Stepwise changes to a nanobody against a DUF2283 protein

The target was a DUF2283 domain-containing protein from an unclassified Planctomycetota bacterium: MDKTLKEIYELVSHFIKLPETKMWIDYDKEADVLYINFKRPQKATDSEMLDNGVLLRYKNDELVGITILEASKR

The starting binder was a nanobody of 125 residues: QVQLVESGGGVVQTGDSLMLSCTVSGHIPNIAALGWFRQTPRKQREFVAAITVSDGERIYGNSVKGRFTVSRDNAKNMVYLRMNSLKPEDTAVYFCAVLKRGRNPFRYLLNPSYWGQGTQVTVSS

Folding the sequences together gives this model.
């Protein structure tokens, strides 16, 4: 039980530094894909693959999400 | 039979532009995207660019974004790679690829389902 709280607590200082005040986080455990979305609805027109498995998703030059493949290996 | 035939490779100078094209023939079910990979002798195959078939989303590798443009012509079943501001680091064999829809979304960017024989691009300093 306290492990969940401990994990959240370690993230707080990082979350409050982000420019976005709303985000939707979805971890597909079976596929090992982490979605972090800043907009709804979310439809990208262009994307940039930073390294193997990190995808910055844009709609008309606005960052709308980040998709992380093989998330458990990061 | 699935066949991918690349063309447009060659020897160019730093700063030049080049256009690669690829004809895709045969029946391929469940296509998610068409794209390009490249291989140098000392590195693993690297993702370059792709365009999704459903809505035309363009996906670029970090090393080529802003310099390369991927596009396709559905009527001719072709995919293109326009390469601008070429650098010696872009020297590689370029492969056209079919990226099939799978269980893991966007995982196809890491492992293409089909690719051709490749076309050599050499950029002199």

The site consisted mostly of strands. Target T45, S47 and M49 formed backbone hydrogen bonds with binder R58, Y60 and N62, in the CDR2 loop and the framework following it. The binder's CDR3 loop rested against hydrophobic target residues, including M49, L55 and L69, and made salt bridges to target E30 and E70.

Numbering runs sequentially along each chain, and residues belong to the binder unless marked as the target's. All structures and outcomes were computed by a prediction model, with nothing measured at the bench. Each step was built on and compared with the template, the best design up to that point.

The first step, D55Y/I59L in CDR2, reduced predicted binding. D55 had formed a salt bridge with target K43, whereas the uncharged tyrosine only grazed target A44 and R57. Leucine at 59 kept the isoleucine's contact with target S47 and also reached target L55. The lost charge pair may have been the cost, but neither change was tested alone.

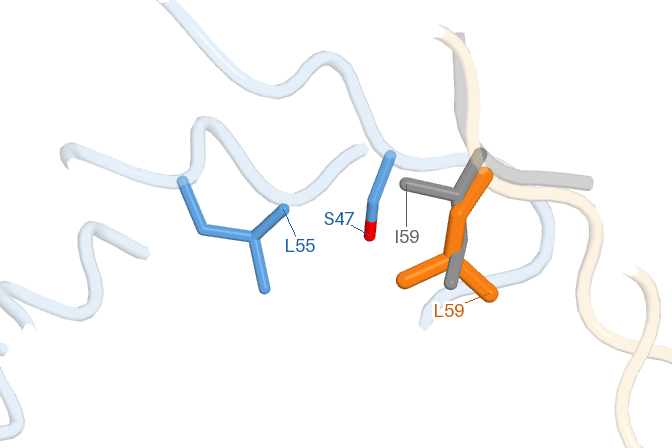
I59L is shown near target S47 and L55, with the old side chain gray, the new one orange and target residues blue. Throughout, dashed lines are the polar contacts of just the one model drawn; only those that persist from model to model count as bonds in the text.

R58K/I59W/P105K was also predicted to bind worse, and the model could not place the variant reliably. R58 had paired with target D46, I59 had rested on target S47, and P105 had brushed target A31, Y35 and L69. Lysine preserved the charge at 58, but a bulky tryptophan or the loss of a rigid proline could have disturbed the fit.

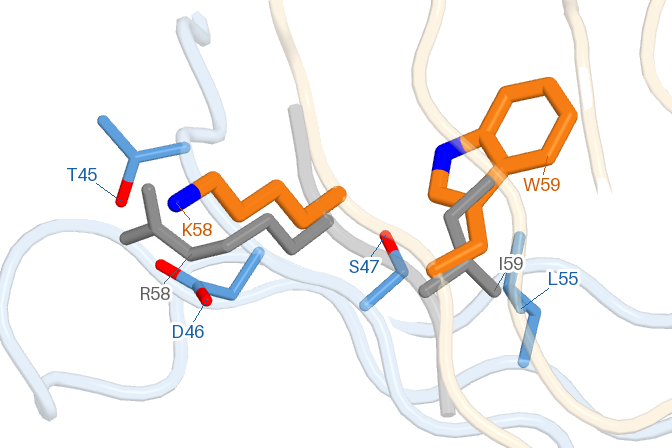
R58K and I59W are shown with target T45, D46, S47 and L55.

With D55S/R58S, predicted binding was weaker, and again no dependable arrangement emerged. The original CDR2 side chains had made salt bridges to target K43 and D46, respectively. Short, neutral serines can supply neither, which suggested that these charges helped position the loop.

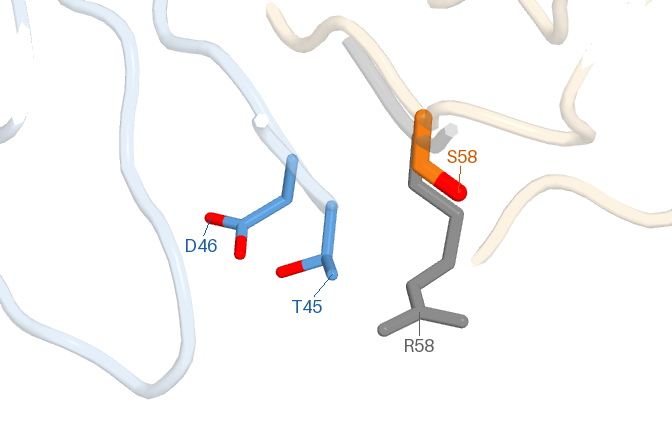
R58S is shown beside target T45 and D46.

The single change N104V, in CDR3, gave a predicted gain and entered the template. Both asparagine and valine lay against target A31, so the contacts alone did not explain the difference. A nonpolar side chain may simply have suited the alanine's methyl group better than an amide, which needs hydrogen-bond partners when shielded from water.

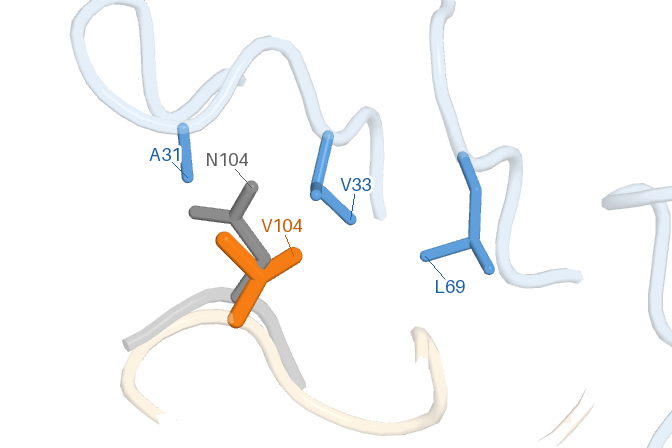
N104V is shown with target A31, V33 and L69.

G56Y/I59L/F106D brought a large predicted loss and left the binder's placement uncertain. F106 had lain against target L55, R57 and L69. Aspartate might complement the arginine, but its charge would probably sit poorly beside the leucines. Replacing tiny G56, near target T45, with tyrosine could also have crowded CDR2, so the cause remained unresolved.

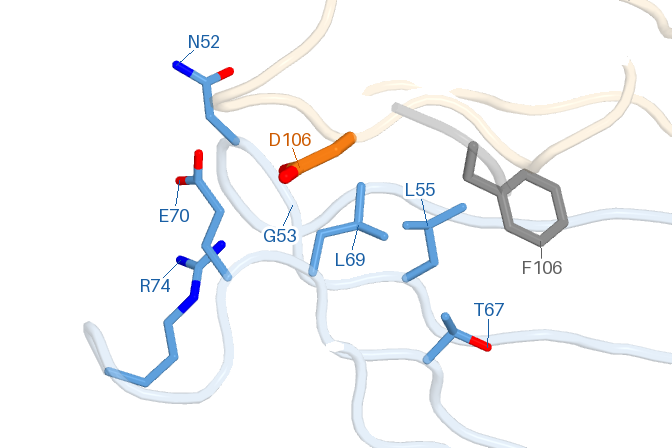
F106D is overlaid on the template's pose, among target residues including L55, T67, L69 and E70.

By the model, R58G/F106M/L110F was far less likely to bind. With no trustworthy structure for the variant, only the old contacts offered clues. Glycine removed the side chain that paired with target D46, methionine replaced the ring against target L55, R57 and L69, and phenylalanine added bulk where L110 had met target M49 and N52. Any of these could have contributed.

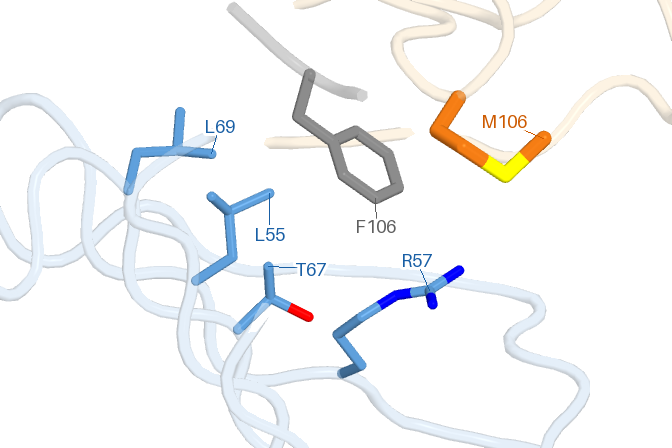
F106M is overlaid on the template's pose, beside target L55, R57, T67 and L69.

L34M/F106Y/R107L improved predicted binding, and all three changes were carried forward. Position 34, in CDR1, made no consistent target contact before or after. Y106 stayed against target L55 and R57 while trading target L69 for T67, a polar neighbor that may suit tyrosine. L107 gave up the arginine's salt bridge to target E70 and only skimmed target A31, V33 and L69.

Other contacts rearranged too. R103 gained a salt bridge to target D28, V104 reached target V33, L110 moved from target M49 and N52 to L69, and E57 lost its salt bridge to target R57. The benefit may therefore have come from reseating CDR3 as a whole.

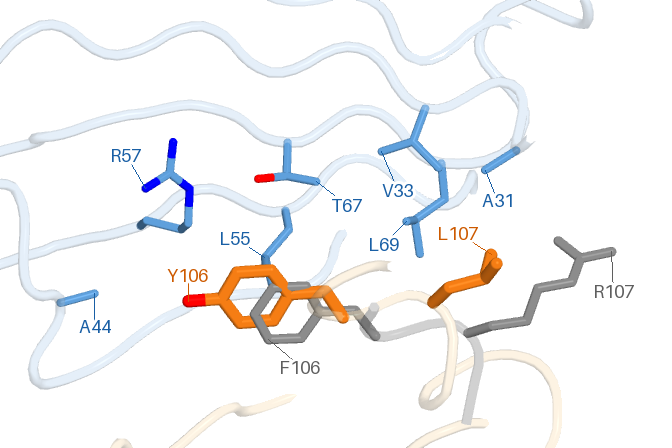
F106Y and R107L are shown with target residues including A31, V33, L55, R57, T67 and L69.

Predicted binding was stronger with G102T/S113K, which became the template. Neither CDR3 position contacted the target consistently, before or after. However, P105 now lay against target Y35 and hydrogen-bonded to it through its own backbone, while V104 shifted from target A31 and V33 to D28. Threonine is less flexible than glycine and might have favored this loop shape, though its effect was not separated from that of K113.

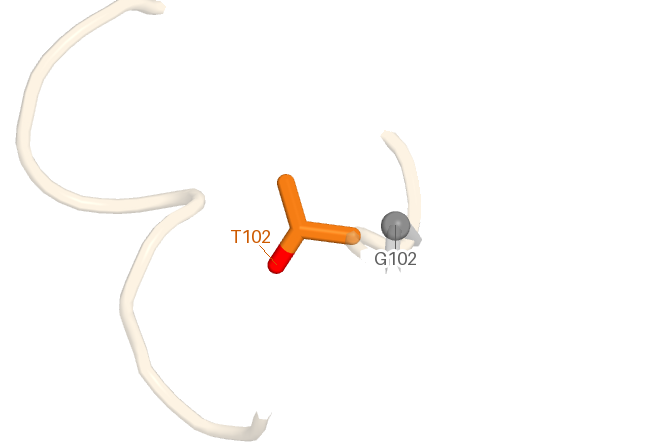
G102T is shown with no target residue near enough to draw.

K100L left predicted binding essentially unchanged and was not kept. Neither lysine nor leucine at this CDR3 position engaged the target steadily, which probably explained why removing the charge mattered so little.

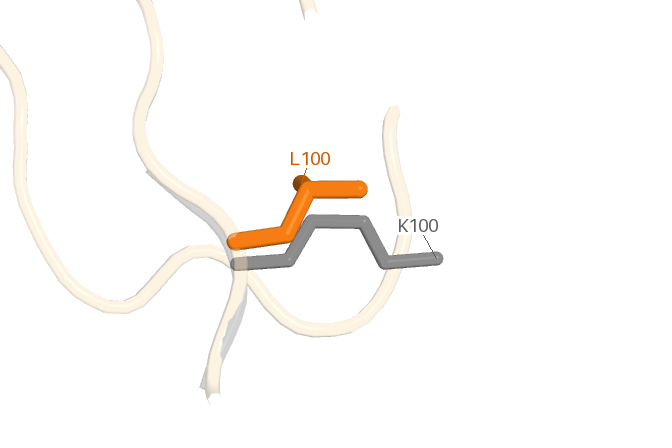
K100L is shown without target residues, none being close by.

V104N/Y106F/L107R restored three starting residues and sharply reduced predicted binding. N104 left target D28 for A31 and V33 and hydrogen-bonded to target Y35, while P105 lost its hold on that tyrosine. F106 lacked the contact with target T67, and R107 approached target E70 without recovering the salt bridge. E57 did regain its pairing with target R57. The result supported the earlier CDR3 changes as a group, without ranking them.

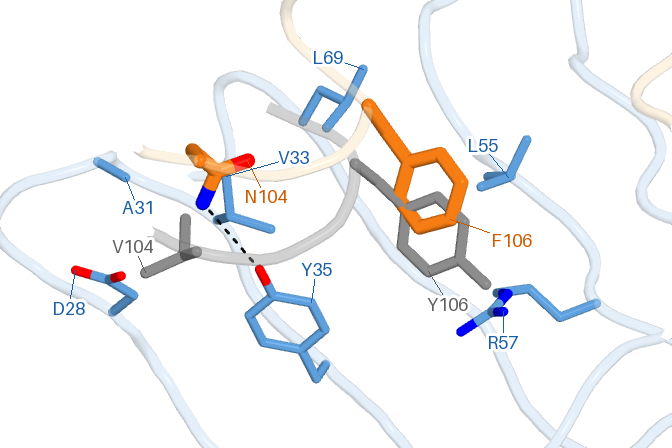
Y106F and V104N are shown with target residues including D28, A31, Y35, L55 and R57.

I59N/R103N was predicted to bind much worse. Asparagine at 59 still touched target S47, but at 103 it lost the arginine's salt bridges to target D28 and E30, and neighboring V104 slipped from target D28 to A31. Removing a long, positive side chain from this acidic patch was a plausible cause, although added polarity at 59 may also have hurt.

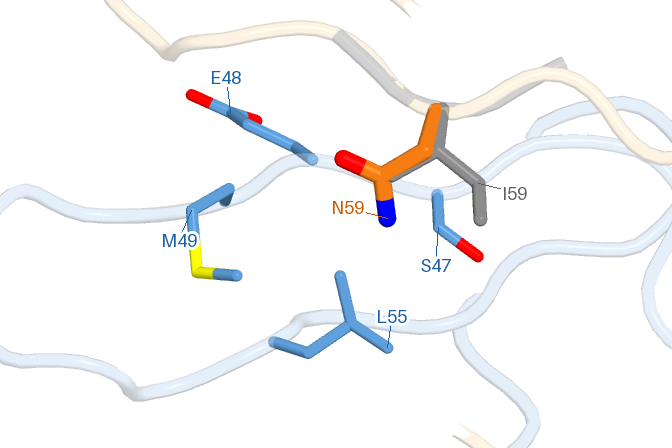
I59N is shown with target S47, E48, M49 and L55.

T52V made no appreciable difference to predicted binding, so the template stayed. The change swapped a hydroxyl for a methyl while preserving shape, at a CDR2 position where neither residue had a lasting target contact.

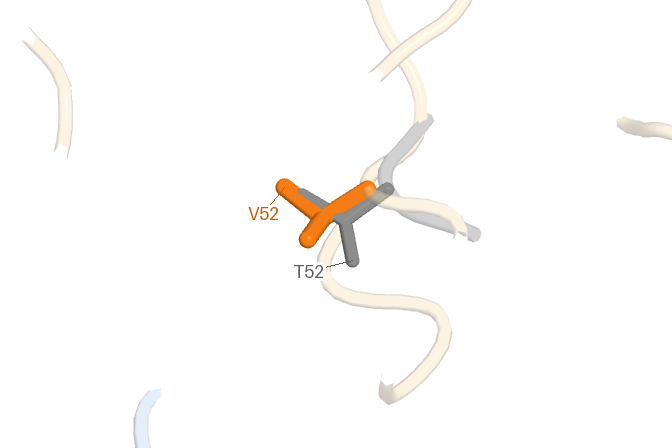
T52V is shown with no target residue in drawing range.

A large predicted loss followed E57D/R103K/Y106E, for which the model found no convincing placement. Two changes kept their charge but shortened their reach, at 57 toward target S47 and at 103 toward target D28 and E30. The third replaced the ring against target L55, R57 and T67 with an acid. This echoed the variant containing F106D, though both carried other changes.

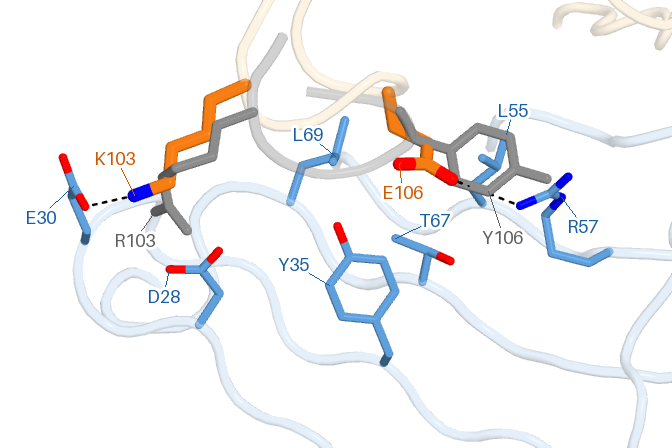
Y106E and R103K are shown with target residues including D28, E30, L55, R57 and T67.

E57D/R58E weakened predicted binding. D57 retained the glutamate's contacts and added a hydrogen bond to the backbone of target D46. E58 preserved the backbone pairing with target T45 and S47 but lost the salt bridge to target D46, while K65 switched its own from target E48 to D46. Putting an acid near that aspartate seemed the likelier problem.

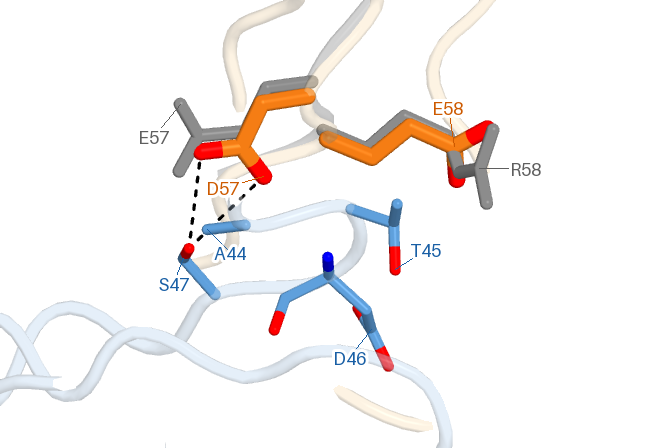
E57D and R58E are shown along target A44, T45, D46 and S47.

I59V/P105A/L110V trimmed three side chains, and predicted binding was much weaker. V59 still met target S47, but A105 lost the proline's contacts with target Y35, and V110 no longer reached target L69 and E70. V104 also left target D28. Alanine has the same backbone carbonyl as proline, so the missing hydrogen bond suggested that the ring had helped hold the loop in position.

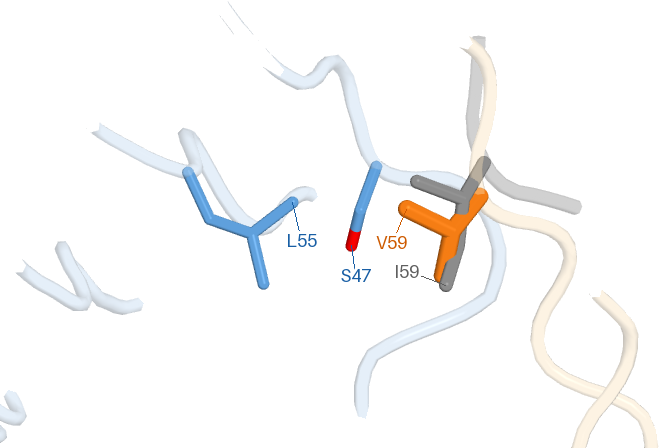
I59V is shown beside target S47 and L55.

P105M/L109K greatly reduced predicted binding, and the binder shifted on the target. M105 lost the contacts with target Y35 and only brushed target V33 and L69. Where L109 had rested on target M49, lysine instead formed a salt bridge with target E70. Y108 took up contact with target M49, but Y106 left target L55 and V104 left target D28. The new charge pair apparently could not compensate for the disrupted packing.

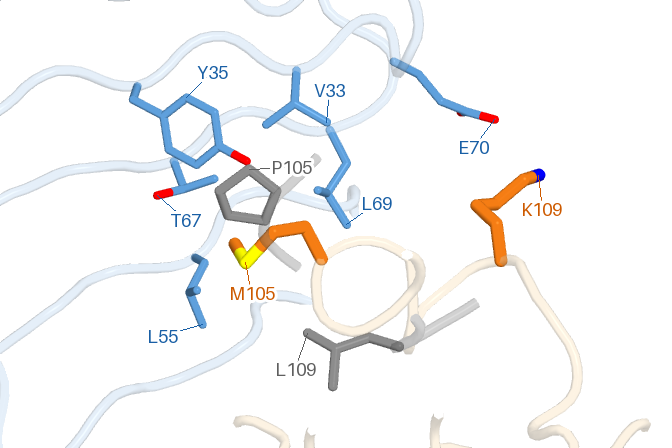
P105M and L109K are shown with the old binder overlaid on the new pose, near target residues including V33, Y35, L69 and E70.

The best design overall carried L34M/G102T/N104V/F106Y/R107L/S113K. It was predicted to bind far better than the start, with moderate confidence in the modelled interface. Its sequence was: QVQLVESGGGVVQTGDSLMLSCTVSGHIPNIAAMGWFRQTPRKQREFVAAITVSDGERIYGNSVKGRFTVSRDNAKNMVYLRMNSLKPEDTAVYFCAVLKRTRVPYLYLLNPKYWGQGTQVTVSS

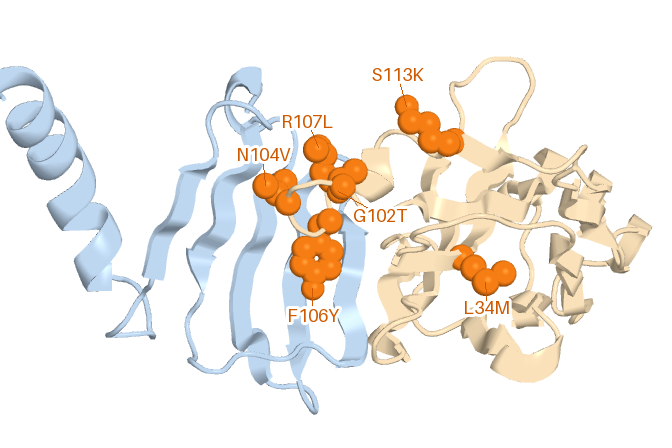
The whole complex is shown with the target pale blue, the binder pale orange and side chains that differ from the start as orange spheres.

For this target, the predictions favored backbone pairing of binder R58, Y60 and N62 with target T45, S47 and M49. Polar side chains flanked that pairing: E57 bonded to target S47, and positive R58 and K65 faced target D46 and E48. In CDR3 they favored arginine at 103 for target D28 and E30, valine at 104, proline at 105 against target Y35, an aromatic ring at 106 against target L55, R57 and T67, and leucines at 109 and 110 for target M49 and L69. Of these preferences, only valine over asparagine at 104 was isolated by a single change.

The combined changes argued against removing the positive charge at 58 or 103, replacing P105, putting an acid at 106 or a lysine at 109, and shortening L110. Overall, the model preferred a binder that matched the target's acidic patches with positive side chains and covered its hydrophobic surface with uncharged ones.